# A nanobody on the helical face of an anti-anti-sigma factor

The surface this nanobody covers is mostly helical, a patch of hydrophobic side chains with polar and charged residues around its rim. It belongs to an anti-anti-sigma factor from Gammaproteobacteria. Every structure and change in binding here comes from computation, not experiment.

Target sequence: MSVSHEYDKERDCLTLRLEDGFDFSIHRAFRDAYARQDFEPRSYVVDTGSTERIDSSALGMLMLLCERARAHQASIHLVNCSPALRNILRVAGFEKQITIN

Starting nanobody: EVQLVESGGGLVQPGGSLRLSCAASGRTSSADYMGWYRQAPGKGRELVAGIVPRDDVTGYADSVKGRFTISRDNAKNTLYLQMNSLRPEDTAVYYCAFLFFDINSDSSDYEGYWGQGTLVTVSS

A model of the two together, with the target as the first chain:
């Protein structure tokens, strides 16, 4: 329930929706949402619009997703990103690896 | 306060190796993110490698993956960058950074501490 996922076969896009927190408590659910798939989508969307709390594990989870996406040249899109998360990602230097909408 | 001092830069031939060190002092516990960045002449600063200490998760820029390794020694409060198979395009001033986040949903607050930089020149 902390992470849901939806695959759009027409767009070849896997969307991960975070429901409550983007923190350490969801790290396994987040990884399982993309790691247990038997396909390699062209794009990943991470929707943080319903999250109320974030910690530094969010960076770690995005870094691992970046590694997965790089392996098959997929793009990553972060949507509904709070200003705080956007700024942290910019300062930490993730803008070239993640499209932040 | 956190104070960071980089060392290990120098002149090296293409294909060579260097190991950069970032010695941290002050209140260095609980950094949320640690990273190595570089800035070549006339270019912006870019991320090279990062680590999230809480989870020990590491990540690398595409241009250095497989050649560079970030690591840390908690006992010595030291962050490292092992650079192998160096290329002329790796020439830059390398900086380490420790970031501390106040992660409230409506805030962009963070504290960032940067070292002075260490020059790496890769030239035949």
């Amino acid at each position: 329930m902390s992470v849901s996922h939806e695959y759009d076969k027409e767009r070849d896009c896997l969307t991960l929706r975070l429901e409550d927190g983007f923190d350490f408590s969801i790290h396994r659910a987040f990884r399982d949402a993309y790691a247990r798939q038997d396909f390699e989508p062209r794009s990943y969307v991470v929707d943080t619009g319903s999250t109320e709390r974030i910690d530094s594990s969010a960076l770690g989870m995005l870094m691992l997703l970046c590694e997965r996406a790089r392996a098959h040249q997929a793009s990553i899109h972060l949507v509904n990103c709070s200003p705080a998360l956007r700024n942290i990602l910019r300062v930490a230097g993730f803008e070239k690896q993640i499209t932040i909408n | 306060e956190v104070q960071l001092v980089e060392s290990g830069g120098g002149l090296v031939q293409p294909g060579g190796s260097l190991r950069l060190s970032c010695a941290a002092s002050g209140r260095t516990s609980s950094a949320d993110y640690m990273g190595w960045y570089r800035q070549a002449p006339g270019k912006g600063r870019e991320l090279v490698a990062g680590i999230v200490p809480r989870d020990d998760v590491t990540g690398y820029a595409d241009s250095v993956k497989g050649r560079f390794t970030i690591s840390r020694d908690n006992a010595k409060n030291t962050l490292y960058l092992q650079m192998n198979s160096l290329r002329p395009e790796d020439t830059a001033v390398y900086y380490c950074a420790f970031l501390f986040f106040d992660i409230n949903s409506d805030s962009s607050d963070y504290e960032g501490y940067w070292g002075q930089g260490t020059l790496v020149t890769v030239s035949s």

Numbering runs sequentially along each chain, without an antibody scheme. At the start, binder Tyr33 rests against target Leu59, Met63, Ala92 and Phe94. Binder Leu99 and Phe101 add hydrophobic contacts, while Arg54, Asp62 and Lys65 form salt bridges to the rim. Each mutant is built on the running best, initially this starting design.

## The hydrophobic patch and the loops around it

With D55Y, T58V and L99F in place, predicted binding is far weaker than for the running best. Binder Tyr55 lacks the aspartate's hydrogen bond to target Ser57. Binder Phe99 keeps target Val91 but loses Ala92, as does binder Tyr37, perhaps because the larger ring crowds that spot.

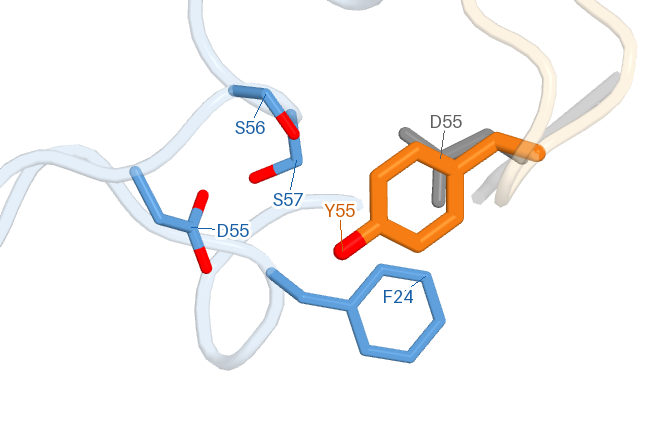
D55Y, with the old side chain gray, the new one orange, and target Phe24, Asp55, Ser56 and Ser57 blue. These views use one predicted model apiece and draw its polar contacts as dashes; the description keeps to bonds found in a majority of the models.

Versus the running best, the Y33R, R54G and S105T mutant is predicted to bind far worse. It yields no reliable pose, so its contacts are unknown. Plausibly, binder Arg33 brings an unwelcome charge to the hydrophobic patch, while Gly54 cannot keep the salt bridge to target Asp55.

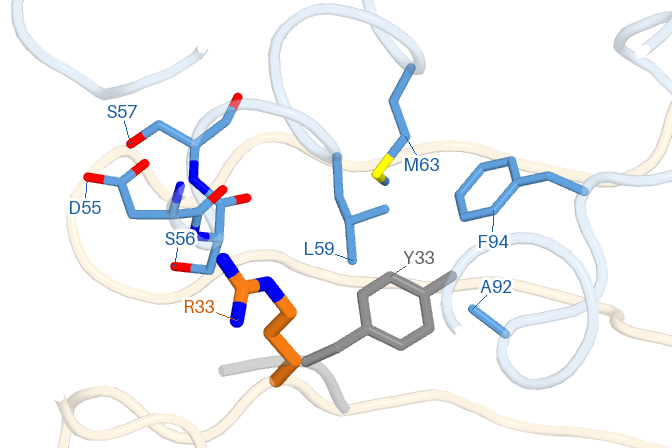
Y33R laid onto the earlier pose, near target Leu59, Met63, Ala92 and Phe94.

The bottom line on V57E, F101V and S108V is much poorer predicted binding, again without a dependable pose. Binder Val57 normally lies against target Gly60 and Leu64, probably a costly place to bury a carboxylate, though the other mutations may contribute.

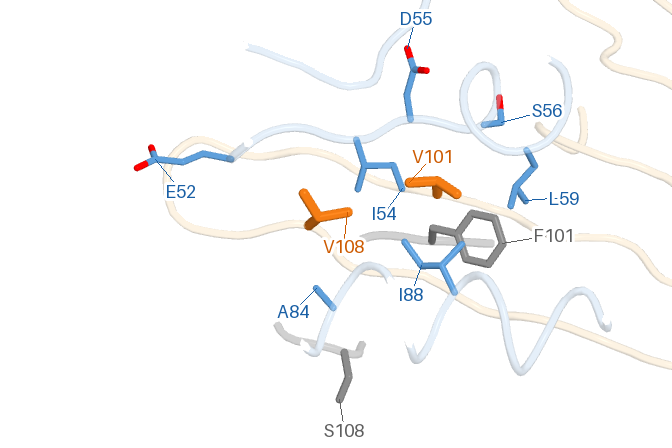
F101V and S108V near target Ser56, Leu59, Ala84 and Ile88.

With I103M, S108W and Y110I in place, computed binding is about the same, and the running best stays. Binder Trp108 trades a backbone hydrogen bond to target Asn87 for packing against Ile54, Asp55 and Ile88. Binder Ile110 reaches target Asn87 and Ile88 as well as Val91, but binder Asp62 stops packing against target Arg70. Gains and losses may cancel.

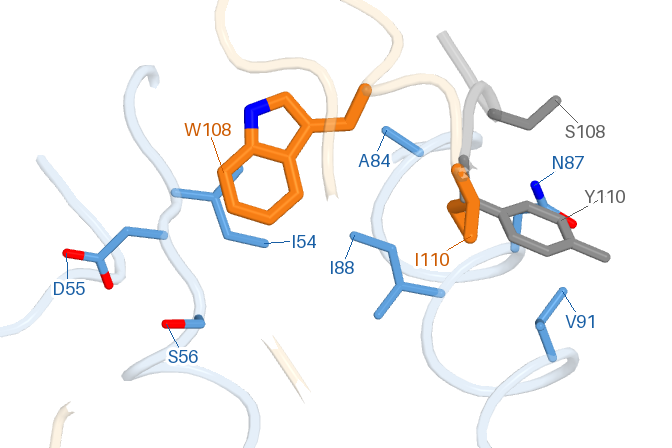
S108W and Y110I, with the old binder laid onto the new pose, near target Ile54, Asn87, Ile88 and Val91.

Versus the running best, the Y33F and F101I mutant is predicted to bind better, and both mutations carry forward. Binder Phe33 keeps the tyrosine's hydrophobic partners without a hydroxyl to bury, which may help. Binder Ile101 retains only target Ile88, giving up Ser56 and Leu59, while binder Val52 gains target Met63. Neither mutation can be credited alone.

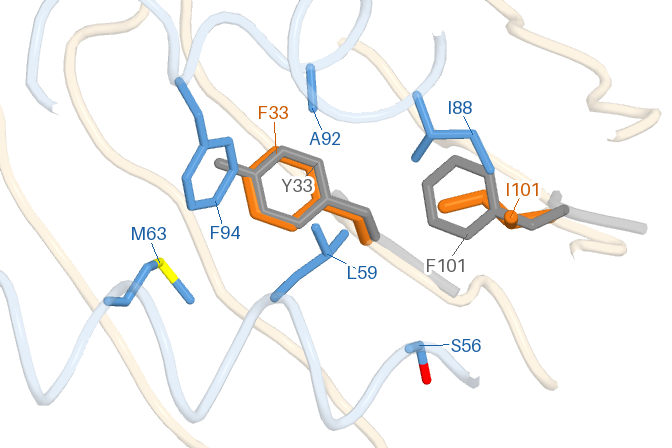
Y33F and F101I with target Leu59, Met63, Ile88, Ala92 and Phe94.

## CDR2 and CDR3 along the helices

For V57L, I103M and S108I, the bottom line is much poorer predicted binding. Binder Leu57 keeps target Gly60 and Leu64 but loses Met63. Binder Met103 keeps the isoleucine's partners, and Ile108 sits closer to target Ala84 and Ile88. These modest shifts do not explain so large a drop.

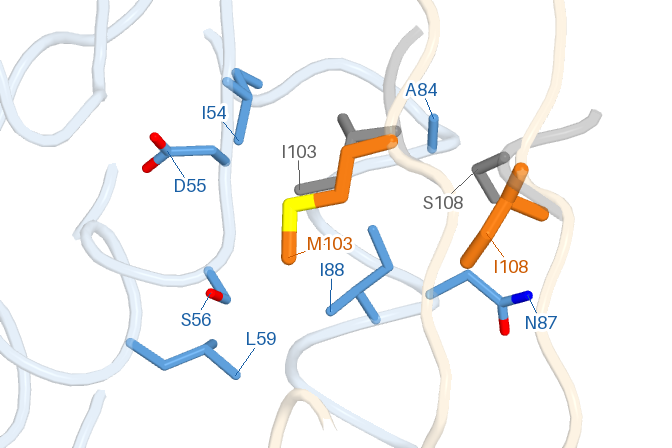
I103M and S108I near target Ile54, Asp55, Ala84 and Ile88.

With R54H, L99K and S108V in place, modelled binding is far weaker, and no trustworthy pose emerges. A mostly neutral histidine is unlikely to preserve the salt bridge to target Asp55, and lysine puts a charge where leucine covers target Val91 and Ala92.

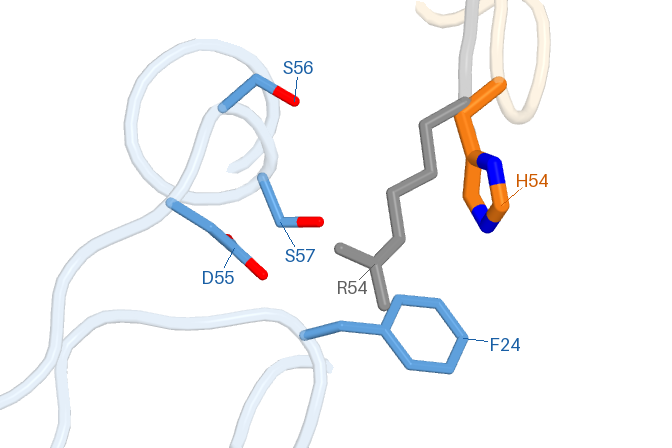
R54H laid onto the earlier pose, beside target Phe24, Asp55, Ser56 and Ser57.

Versus the running best, the D56G, D109E and Y110V mutant is expected to bind better, so all three stay. Binder Val110 touches target Ile88 as well as Val91, suggesting that a compact side chain fits this helix. Binder positions 56 and 109 make no lasting contact before or after. Elsewhere, binder Leu47 gains target Phe94, binder Val52 loses target Met63, and binder Asp55 loses its hydrogen bond to target Ser57.

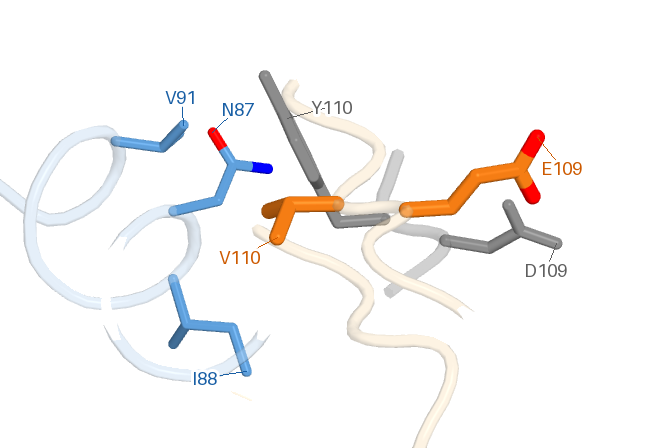
Y110V and D109E with target Asn87, Ile88 and Val91.

The bottom line on G59E and S107A is much poorer computed binding. Where glycine only grazes target Met63, binder Glu59 contacts target Met63 and Phe94 and forms a salt bridge with Arg70. However, binder Lys65 loses its bridge to target Glu67. That loss, or a carboxylate beside hydrophobic residues, may outweigh the gains.

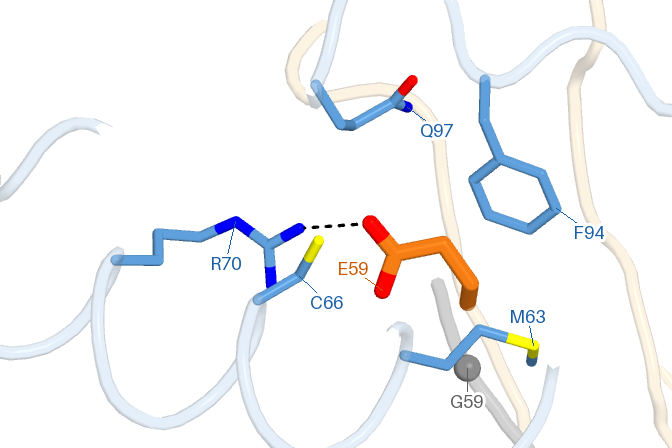
G59E among target Met63, Arg70, Phe94 and Gln97.

With D32Y, V57H and L99I in place, predicted binding is far weaker. The nanobody docks differently: its residue 32 moves from target Ser56 to Met63, its residue 57 from target Gly60 and Leu64 to the stretch around Ala92, and its residue 99 from there to target Ser56 and Ser57. The original arrangement may not accommodate the new side chains.

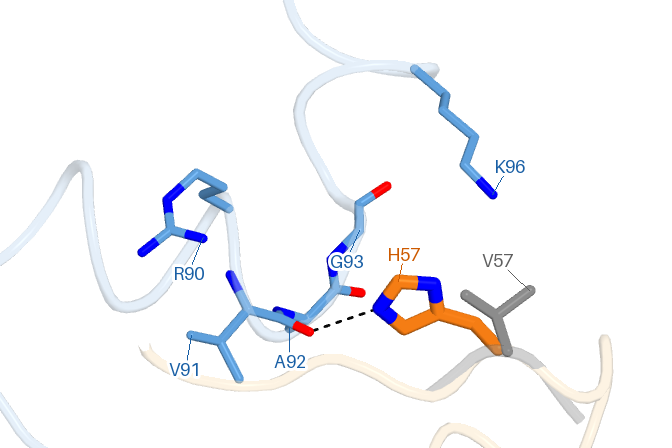
V57H, with the old binder laid onto the new pose, near target Val91, Ala92 and Gly93.

Versus the running best, the V52F, T58V and I101V mutant is predicted to bind far worse, and its placement is uncertain. Binder Val52 sits against target Ser56 and Leu59, where a ring may not fit. Shortening binder Ile101 could also loosen its contact with target Ile88.

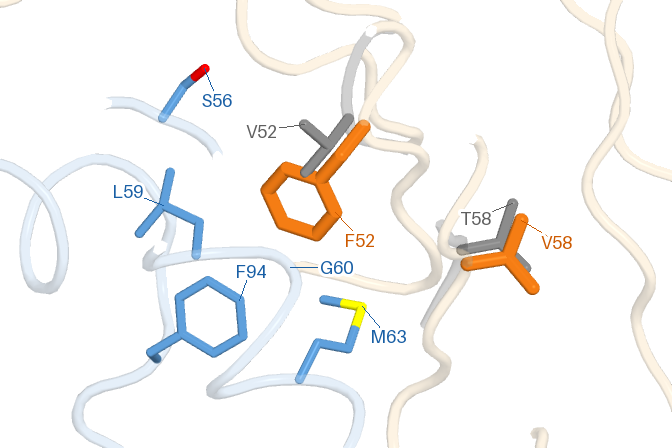
V52F and T58V near target Ser56, Leu59, Gly60 and Met63.

## CDR1 and its neighbors

For F33L and V57L, the bottom line is much poorer predicted binding. Binder Leu33 holds target Leu59 and Ala92 but loses Met63 and Phe94, and binder Leu47 also loses target Phe94. Binder Leu57 keeps the valine's partners. The missing ring is a tempting explanation, but V57L also appears in an earlier steep drop.

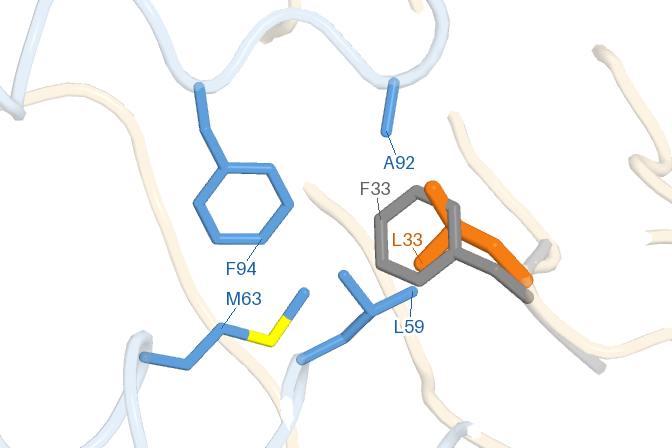
F33L against target Leu59, Met63, Ala92 and Phe94.

With D32N and L99F in place, modelled binding is far weaker. Binder Asn32 still touches target Ser56, while binder Phe99 again keeps target Val91 and loses Ala92. The repeat suggests that leucine's shape suits this site, although removing the aspartate's charge could matter too.

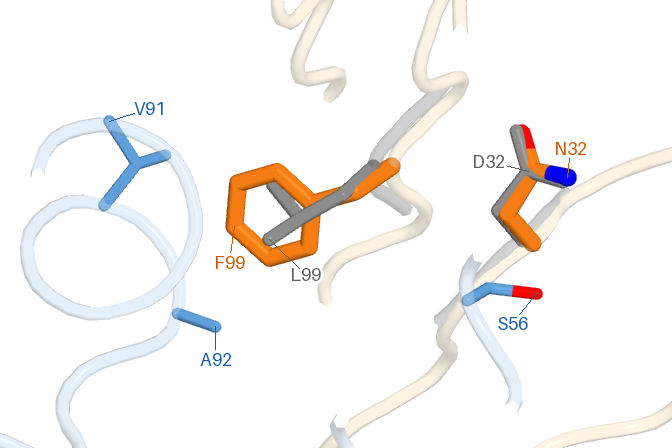
L99F and D32N with target Ser56, Val91 and Ala92.

Versus the running best, the D32H and V110T mutant is computed to bind far worse. Binder His32 stays on target Ser56, but binder Thr110 only brushes target Ile88 and Val91. Threonine swaps one of valine's methyl groups for a hydroxyl, probably a poor match for those nonpolar partners, though the histidine may share the blame.

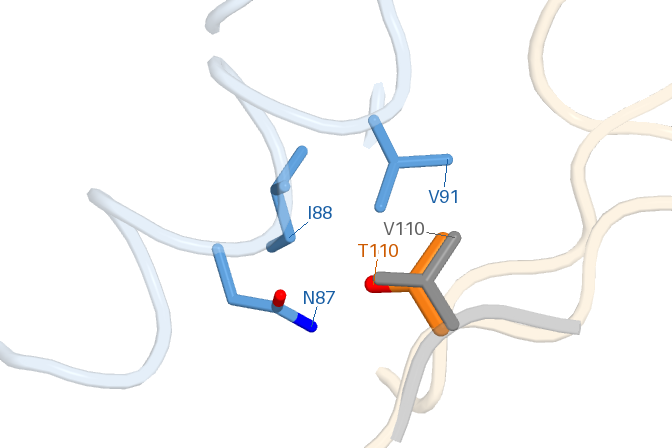
V110T beside target Asn87, Ile88 and Val91.

## Around target Met63 and Val91

The bottom line on T58S, D102R and G112Q is improved predicted binding, and all three carry forward. Binder Gln112 reaches target Val91, which glycine does not, and binder Lys65 gains contact with target Arg70. Binder Ser58 skims target Met63 as threonine does, and binder position 102 still has no stable partner. The extra packing may help, but no mutation is isolated.

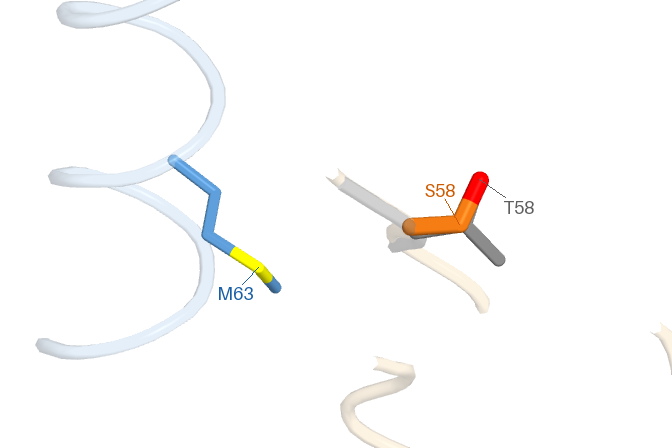
T58S beside target Met63.

With F33M and G50K in place, predicted binding is far weaker than for the running best. Binder Met33 loses target Met63 and Phe94. Binder Lys50 takes over those contacts and hydrogen-bonds to the backbone of target Ala92, while binder Tyr37 loses its hold there. The long, charged lysine seems to intrude on space that glycine leaves for the aromatic rings.

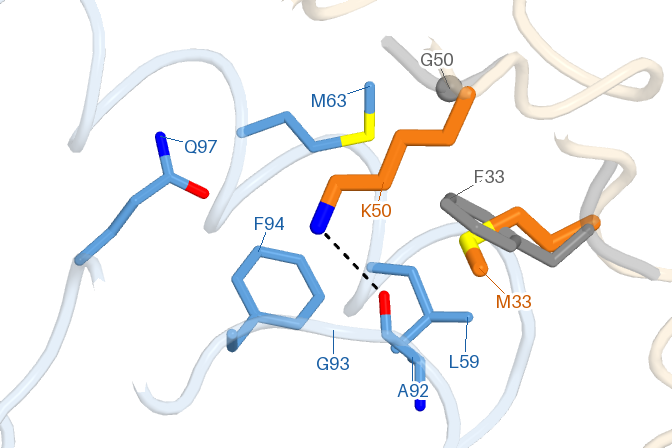
F33M and G50K among target Leu59, Met63, Ala92 and Phe94.

## The whole interface

The best design overall carries Y33F, D56G, T58S, F101I, D102R, D109E, Y110V and G112Q. It is predicted to bind far better than the start, with a confidently modelled interface.

Final nanobody: EVQLVESGGGLVQPGGSLRLSCAASGRTSSADFMGWYRQAPGKGRELVAGIVPRDGVSGYADSVKGRFTISRDNAKNTLYLQMNSLRPEDTAVYYCAFLFIRINSDSSEVEQYWGQGTLVTVSS

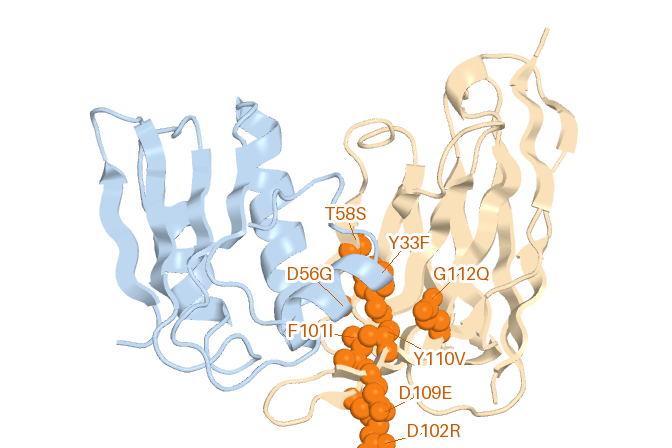
The final complex, with the target pale blue, the binder pale orange, and side chains that differ from the start as orange spheres.

The predictions favor an aromatic ring at the center, with binder Phe33 covering target Leu59, Met63, Ala92 and Phe94. Around it they favor aliphatic side chains: binder Val52 and Val57 on the helix bearing target Leu59, and binder Leu99, Ile101, Ile103 and Val110 on the helix bearing target Ile88 and Val91. They also favor keeping binder Asp32 beside target Ser56, the hydrogen bond from binder Tyr37 to target Ala92, and salt bridges from binder Glu46, Arg54, Asp62 and Lys65 to target Lys96, Asp55, Arg70 and Glu67, respectively.

Because the mutations come in groups, advice on any one position is tentative. Still, the predictions argue against new charges on the hydrophobic patch, losing the ring at binder position 33, a polar side chain at 110, and extra bulk at 50, 52, 57, 59 or 99.